Scientist: An exposed valine, ringed by lysines and arginines, marks this site on a histidine kinase.

The target, possibly a single domain, reads: MIKQAKILLLEDDEILAQTMLQILKDENYDVTLVNDGEEVLEYTYENKYDLYLFDINVPLLSGLDTLKLLRQADDLTPTFFITAKRDITTTLEGFDCGCDDYIKKPFDLDELLARVKAILKRKNPIIKYSDITFDLLENRVFKNNEEVALGLVEKEIFSLLIRNINMTVNKSTFFDYMNRPSDSALRVLISKLKKVLDINISNTKGIGYKLEEL

The starting minibinder reads: PPDPDDDTEEGDRAFFRSLSAEERAEAIRTMYGEEAARRFEREEASGEYDLNYLFDLFVLPGVPVR

Colleague: That valine is Val188. Every target residue we discuss is numbered above 140, while the binder's run from 1 to 66. All structures and binding outcomes here are computed, not measured.

Scientist: What is the net effect on binding of Thr8→Asn/Glu9→Asp/Val63→Asp/Pro64→Asp?

Colleague: A predicted gain, so this candidate becomes the working design. In helix 1, the shorter Asp9 keeps the salt bridge to Lys195 but stops packing against it, while loop residue 8 now grazes Lys194. Positions 63 and 64, in helix 4, make no lasting contact before or after. Extra negative charge may suit this basic site, but no single swap can take the credit.

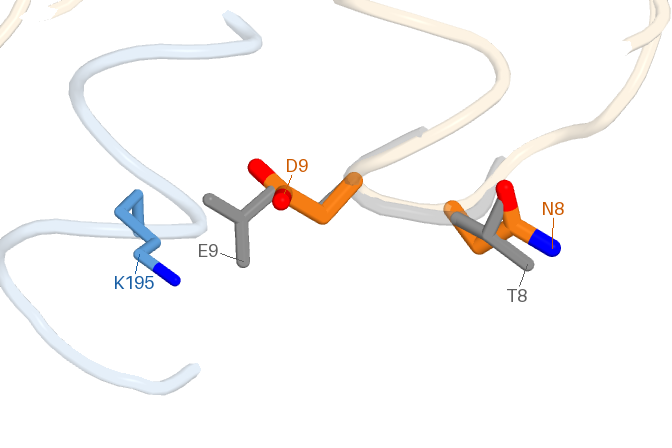
Glu9→Asp and Thr8→Asn beside Lys195, with old side chains gray, new ones orange and target residues blue. Here and below, any dashes link polar atoms that lie close in one sampled model; a bond that most other predictions lack is treated as absent in the text.

Scientist: Suppose Tyr32→Met is present. Does that make a poorer binder?

Colleague: Yes, a far poorer one by prediction, so tyrosine stays. From helix 2, it lies against Lys192 and hydrogen-bonds to it. Methionine lacks both ring and hydroxyl, which may be why this candidate cannot be placed reliably on the target.

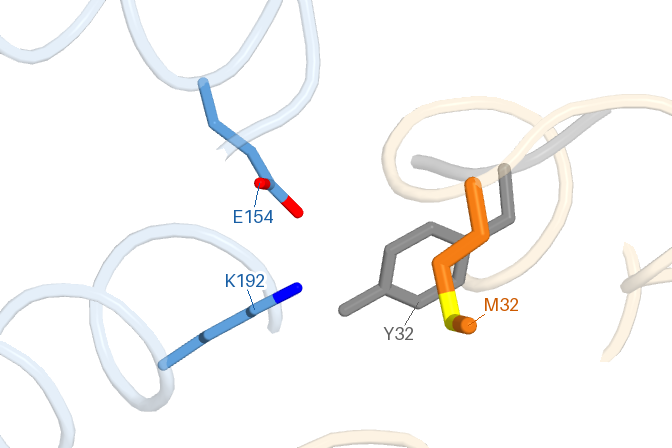
Tyr32→Met with the target's Glu154 and Lys192.

Scientist: Should Pro61→Asn be considered a downgrade?

Colleague: No, a predicted upgrade, and it is carried forward. Pro61, in helix 4, has a backbone hydrogen bond to Lys192. Asn61 has no regular contact, but Asp63 gains a salt bridge to that lysine. Removing proline perhaps lets the helix settle differently.

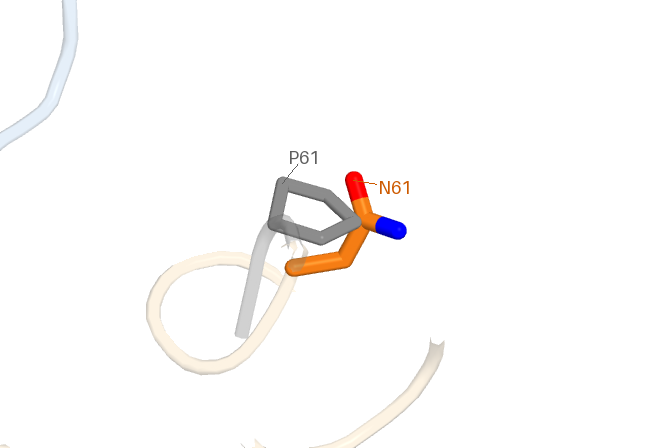
Pro61→Asn, with no target residue near enough to draw.

Scientist: How does Glu23→Arg change the interaction?

Colleague: It is expected to weaken it, so glutamate stays. Either side chain at this helix 2 position only brushes Ser184, so the contacts offer no explanation. Reversing the charge may be unwelcome near so basic a surface.

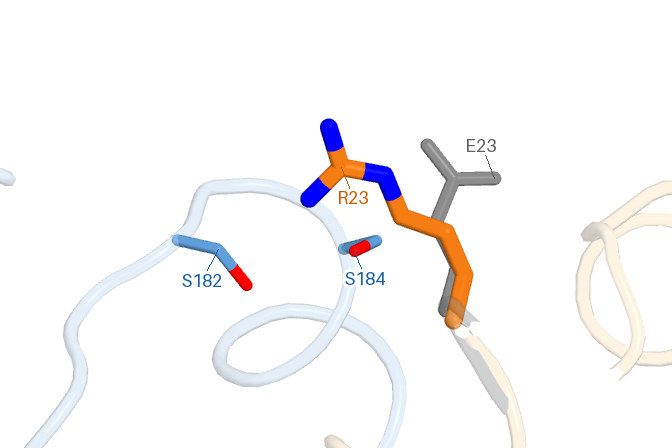
Glu23→Arg with the target's Ser182 and Ser184.

Scientist: If Phe55→Trp goes in, is the complex more or less stable?

Colleague: Less stable, as modelled, and the swap is dropped. Phe55, in helix 4, just reaches Ser191, whereas tryptophan rests against it, and Asp12 gains a hydrogen bond there. However, Asp7 loses its hydrogen bond to the Asn203 backbone, and Asp63 its bridge to Lys192. The bulk seems to cost more elsewhere than it earns locally.

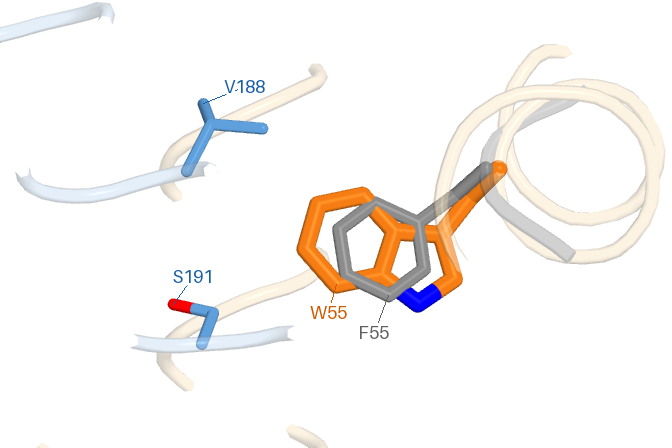
Phe55→Trp with the target's Val188 and Ser191.

Scientist: What is the net effect of Thr30→Ile/Tyr32→Lys/Leu60→Glu/Asp63→Val?

Colleague: A large predicted loss, so none is kept. The binder shifts, and Ile30 in helix 2 trades Met178 for Val188, Leu189 and a backbone bond to Lys192. The other three lose their contacts, including Tyr32's hydrogen bonds to Glu154 and Lys192, and Leu60's packing from helix 4 against Lys192 and Lys195. Lysine's long hydrocarbon stem may suit leucine better than an acid, though the blame cannot be divided.

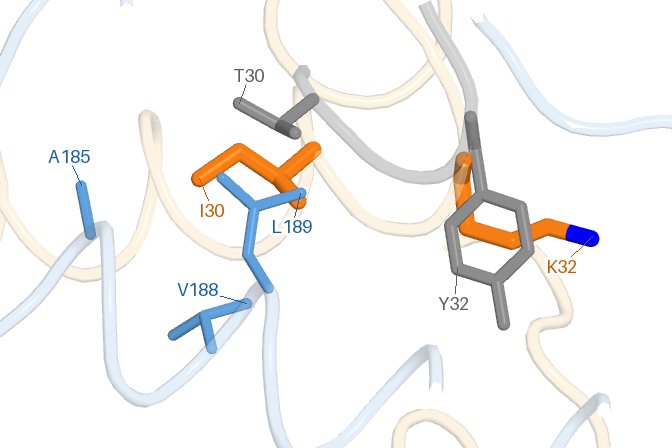
Thr30→Ile and Tyr32→Lys with Ala185, Val188 and Leu189, the old binder laid onto the new pose.

Scientist: Suppose we have Gly11→Asn/Asp12→Val/Phe15→Ala/Val59→Leu. Is the binder poorer?

Colleague: Yes, it is computed to be far poorer, and the working design stands. In helix 1, Val12 packs against the target but cannot replace Asp12's salt bridges to Arg187 and Lys194. Ala15 still meets Ser184 and Arg187, with much less surface, and position 11 still skims Arg187. In helix 4, Leu59 scarcely reaches Val188, where valine packs. The whole binder shifts, and the lost bridges are one plausible cause.

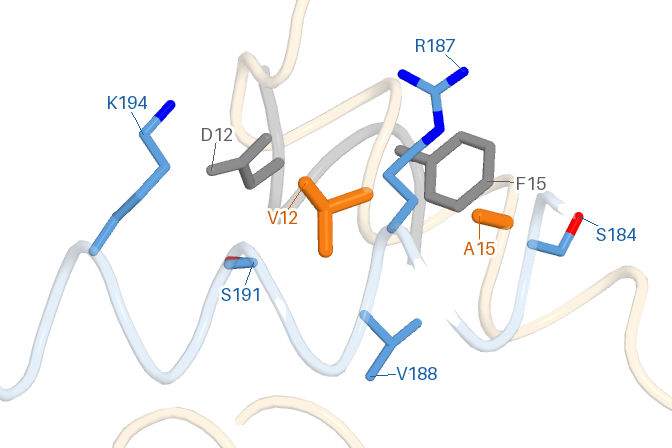
Asp12→Val and Phe15→Ala with Ser184, Arg187, Val188, Ser191 and Lys194.

Scientist: Does Leu19→Ile/Glu26→Trp/Met31→Pro/Tyr32→His count as a downgrade?

Colleague: Yes, a steep one in the predictions, so it is set aside. Loop residue 19 loosens on Ser184. In helix 2, Trp26 lies against Arg180 without glutamate's salt bridge, and His32 loses tyrosine's hydrogen bonds. Met31 covers Val188, Leu189 and Lys192, whereas proline only grazes Leu189 and may distort the helix. Any of these could contribute.

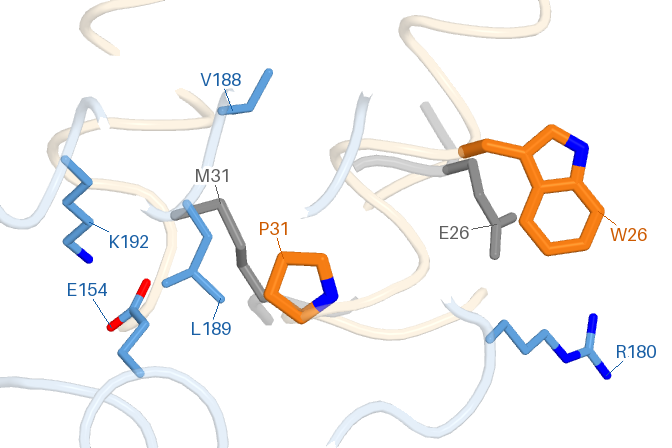
Met31→Pro and Glu26→Trp with Glu154, Arg180, Val188, Leu189 and Lys192.

Scientist: How does Phe15→Asp alter the interaction?

Colleague: It is predicted to weaken it greatly, so Phe15 remains. The ring lies against Ser184 and Arg187, while the aspartate candidate has no trustworthy bound arrangement. An acid beside arginine sounds attractive, but this position apparently needs a broad nonpolar surface.

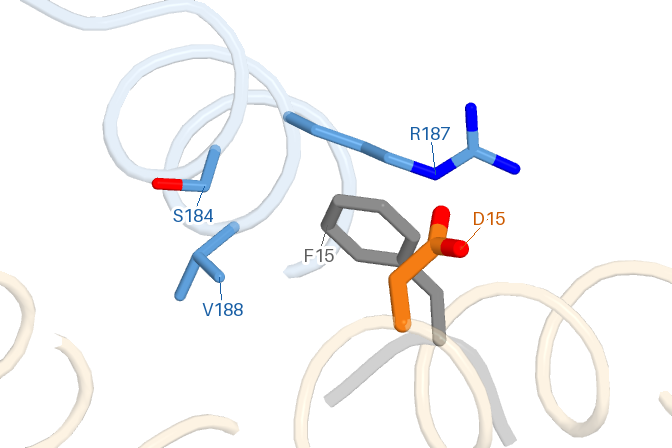
Phe15→Asp with the target's Ser184, Arg187 and Val188.

Scientist: With Phe16→Trp/Asp63→Val, is the complex more or less stable?

Colleague: More stable by prediction, and both join the working design. Trp16, in helix 1, sits on Val188 as phenylalanine does, with a larger ring. Val63 gives up the bridge to Lys192, but removes a negative charge near Glu154 and packs against Leu150 as well as Ala149. Thr30 also gains a hydrogen bond to the Arg180 backbone. This candidate alone cannot tell us which swap helps.

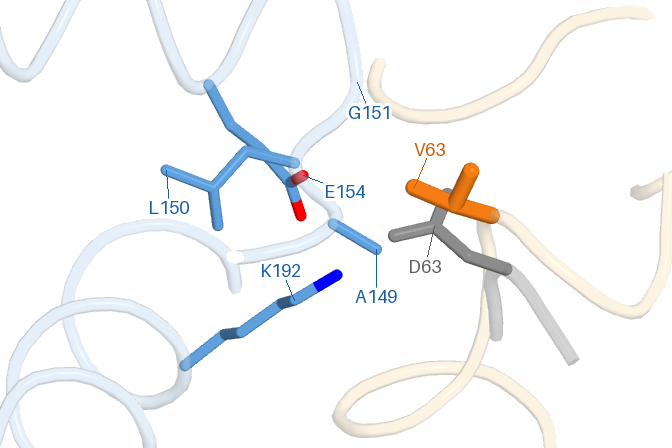
Asp63→Val with Ala149, Leu150, Gly151, Glu154 and Lys192.

Scientist: What is the net result of Asp7→Leu/Gly11→Ser/Asp12→Glu/Glu23→Arg?

Colleague: A large loss in computed binding, so all are discarded. In the working design, loop residue Asp7 pairs with Lys194, Gly11's backbone bonds to Arg187, and Asp12 bridges both. The candidate's placement is too uncertain to give new contacts. Disturbing that network probably hurts, though Glu23→Arg is already unfavorable alone.

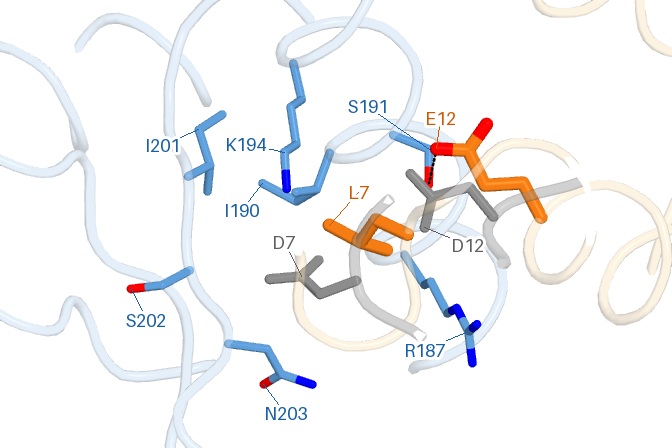
Asp7→Leu and Asp12→Glu with target residues including Arg187, Ser191, Lys194 and Asn203.

Scientist: Suppose Glu35→Arg/Val63→Asp is present. Is that a poorer binder?

Colleague: No, it is expected to be about as good, and the working design is unchanged. Position 35, in helix 3, has no lasting target contact either way. Asp63 exchanges the packing on Ala149 and Leu150 for the Lys192 salt bridge, possibly an even trade.

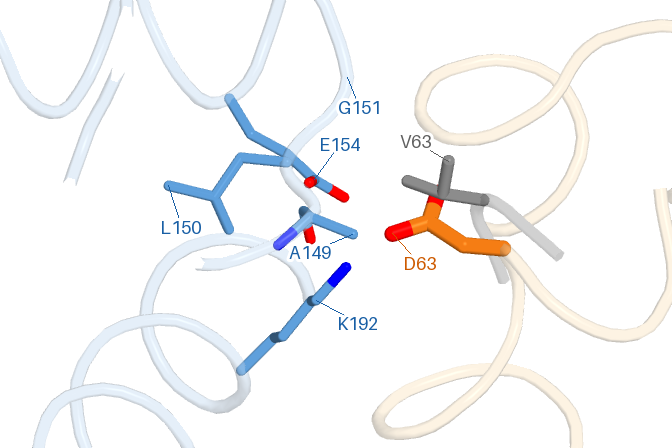
Val63→Asp with Ala149, Leu150, Gly151, Glu154 and Lys192.

Scientist: Should we regard Trp16→Phe/Glu43→Asp as a downgrade?

Colleague: Yes, a predicted downgrade, so neither is adopted. Both rings rest on Val188, but Gly11 loses its backbone bond to Arg187. Neither acid at position 43, in helix 3, engages the target, making the smaller ring the likelier cause, though it is not isolated.

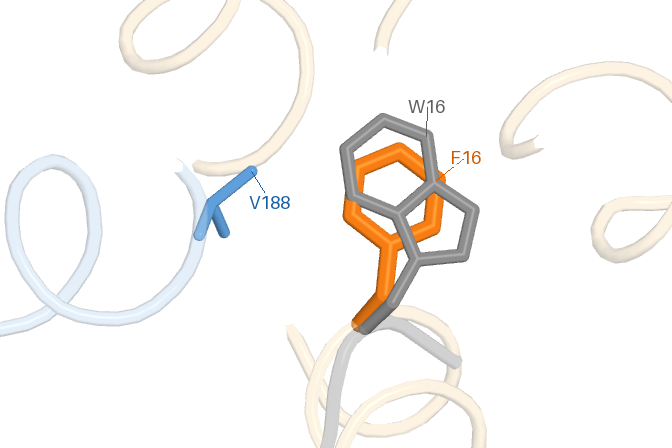
Trp16→Phe with the target's Val188.

Scientist: How does Glu26→Asp affect the interaction?

Colleague: As modelled, it likely doesn't change it, and Glu26 stays. Aspartate stops packing against Arg180 but preserves the salt bridge, and Asp12 gains a hydrogen bond to Ser191. Charge seems to matter more than length here.

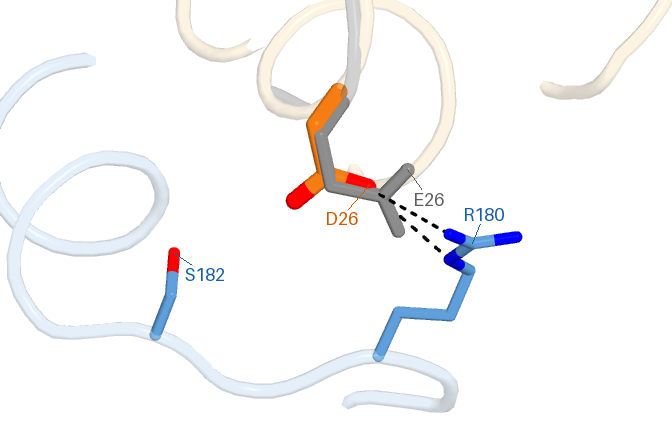
Glu26→Asp with the target's Arg180 and Ser182.

Scientist: If Glu35→Arg goes in alone, is the complex more or less stable?

Colleague: About equally stable by prediction, so it is not taken up. Neither side chain holds on to the target. This suggests that Val63→Asp, its earlier partner, is also roughly neutral, and points to Trp16 as the source of the gain from Phe16→Trp/Asp63→Val.

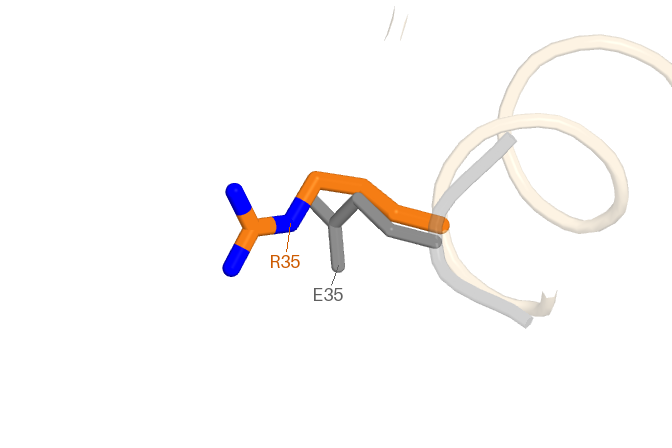
Glu35→Arg, with no target residue near enough to draw.

Scientist: What is the net effect of Gly62→Trp?

Colleague: A loss in predicted binding, so glycine stays. Gly62, in helix 4, only skims Lys192. With tryptophan, the backbone hydrogen-bonds to that lysine and Asp7 regains its bond to Asn203, while Glu26 stops packing against Arg180. Those contacts don't clearly explain the loss.

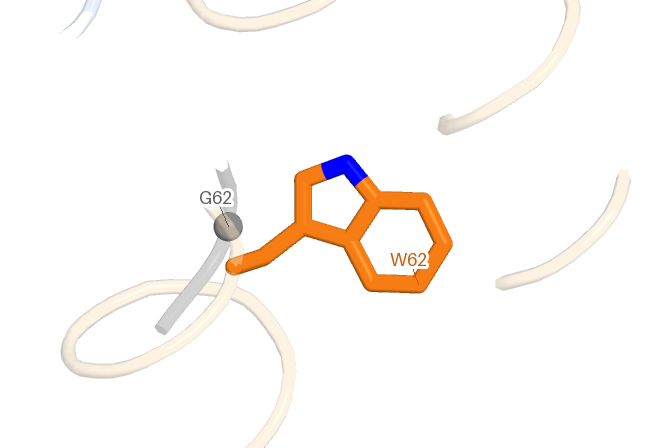
Gly62→Trp, with no target residue drawn.

Scientist: Which design comes out best overall?

Colleague: The one carrying Thr8→Asn/Glu9→Asp/Phe16→Trp/Pro61→Asn/Pro64→Asp, with position 63 back to valine. It is predicted to bind far better than the start, and its interface is modelled with confidence.

Its sequence is: PPDPDDDNDEGDRAFWRSLSAEERAEAIRTMYGEEAARRFEREEASGEYDLNYLFDLFVLNGVDVR

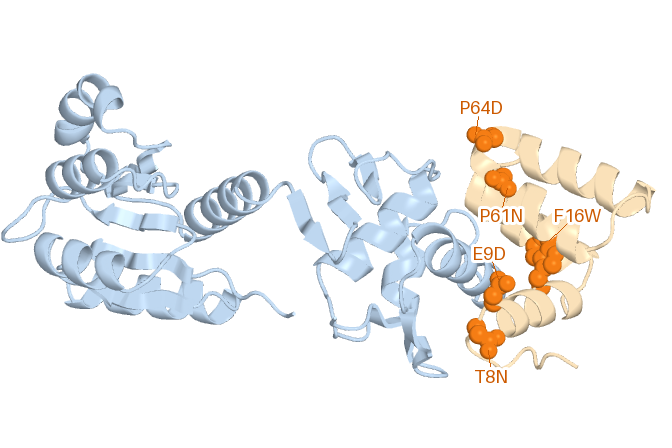
The whole final complex, target pale blue and binder pale orange, with side chains that differ from the start as orange spheres.

Scientist: So what does this target want from a binder?

Colleague: The predictions favor a nonpolar center with an acidic rim. Trp16, Ala27, Met31 and Val59 cover the target's Val188, with the larger ring apparently preferred at 16. Phe15 and Leu60 lay nonpolar surface against the neighboring arginine and lysines, and Tyr32 hydrogen-bonds to Glu154 and Lys192. Single swaps make the clearest case for keeping Phe15 and Tyr32. Around them, Asp7, Asp9 and Asp12 pair with Lys194, Lys195 and Arg187, and either acid serves at 26, facing Arg180. Asparagine is favored over proline at 61, while 63 accepts valine or aspartate.

The same predictions argue against arginine at 23, tryptophan at 55 or 62 and, less directly, disturbing Asp12 or putting proline at 31. They also discourage trading a packed nonpolar side chain for an acid merely because a positive charge is nearby.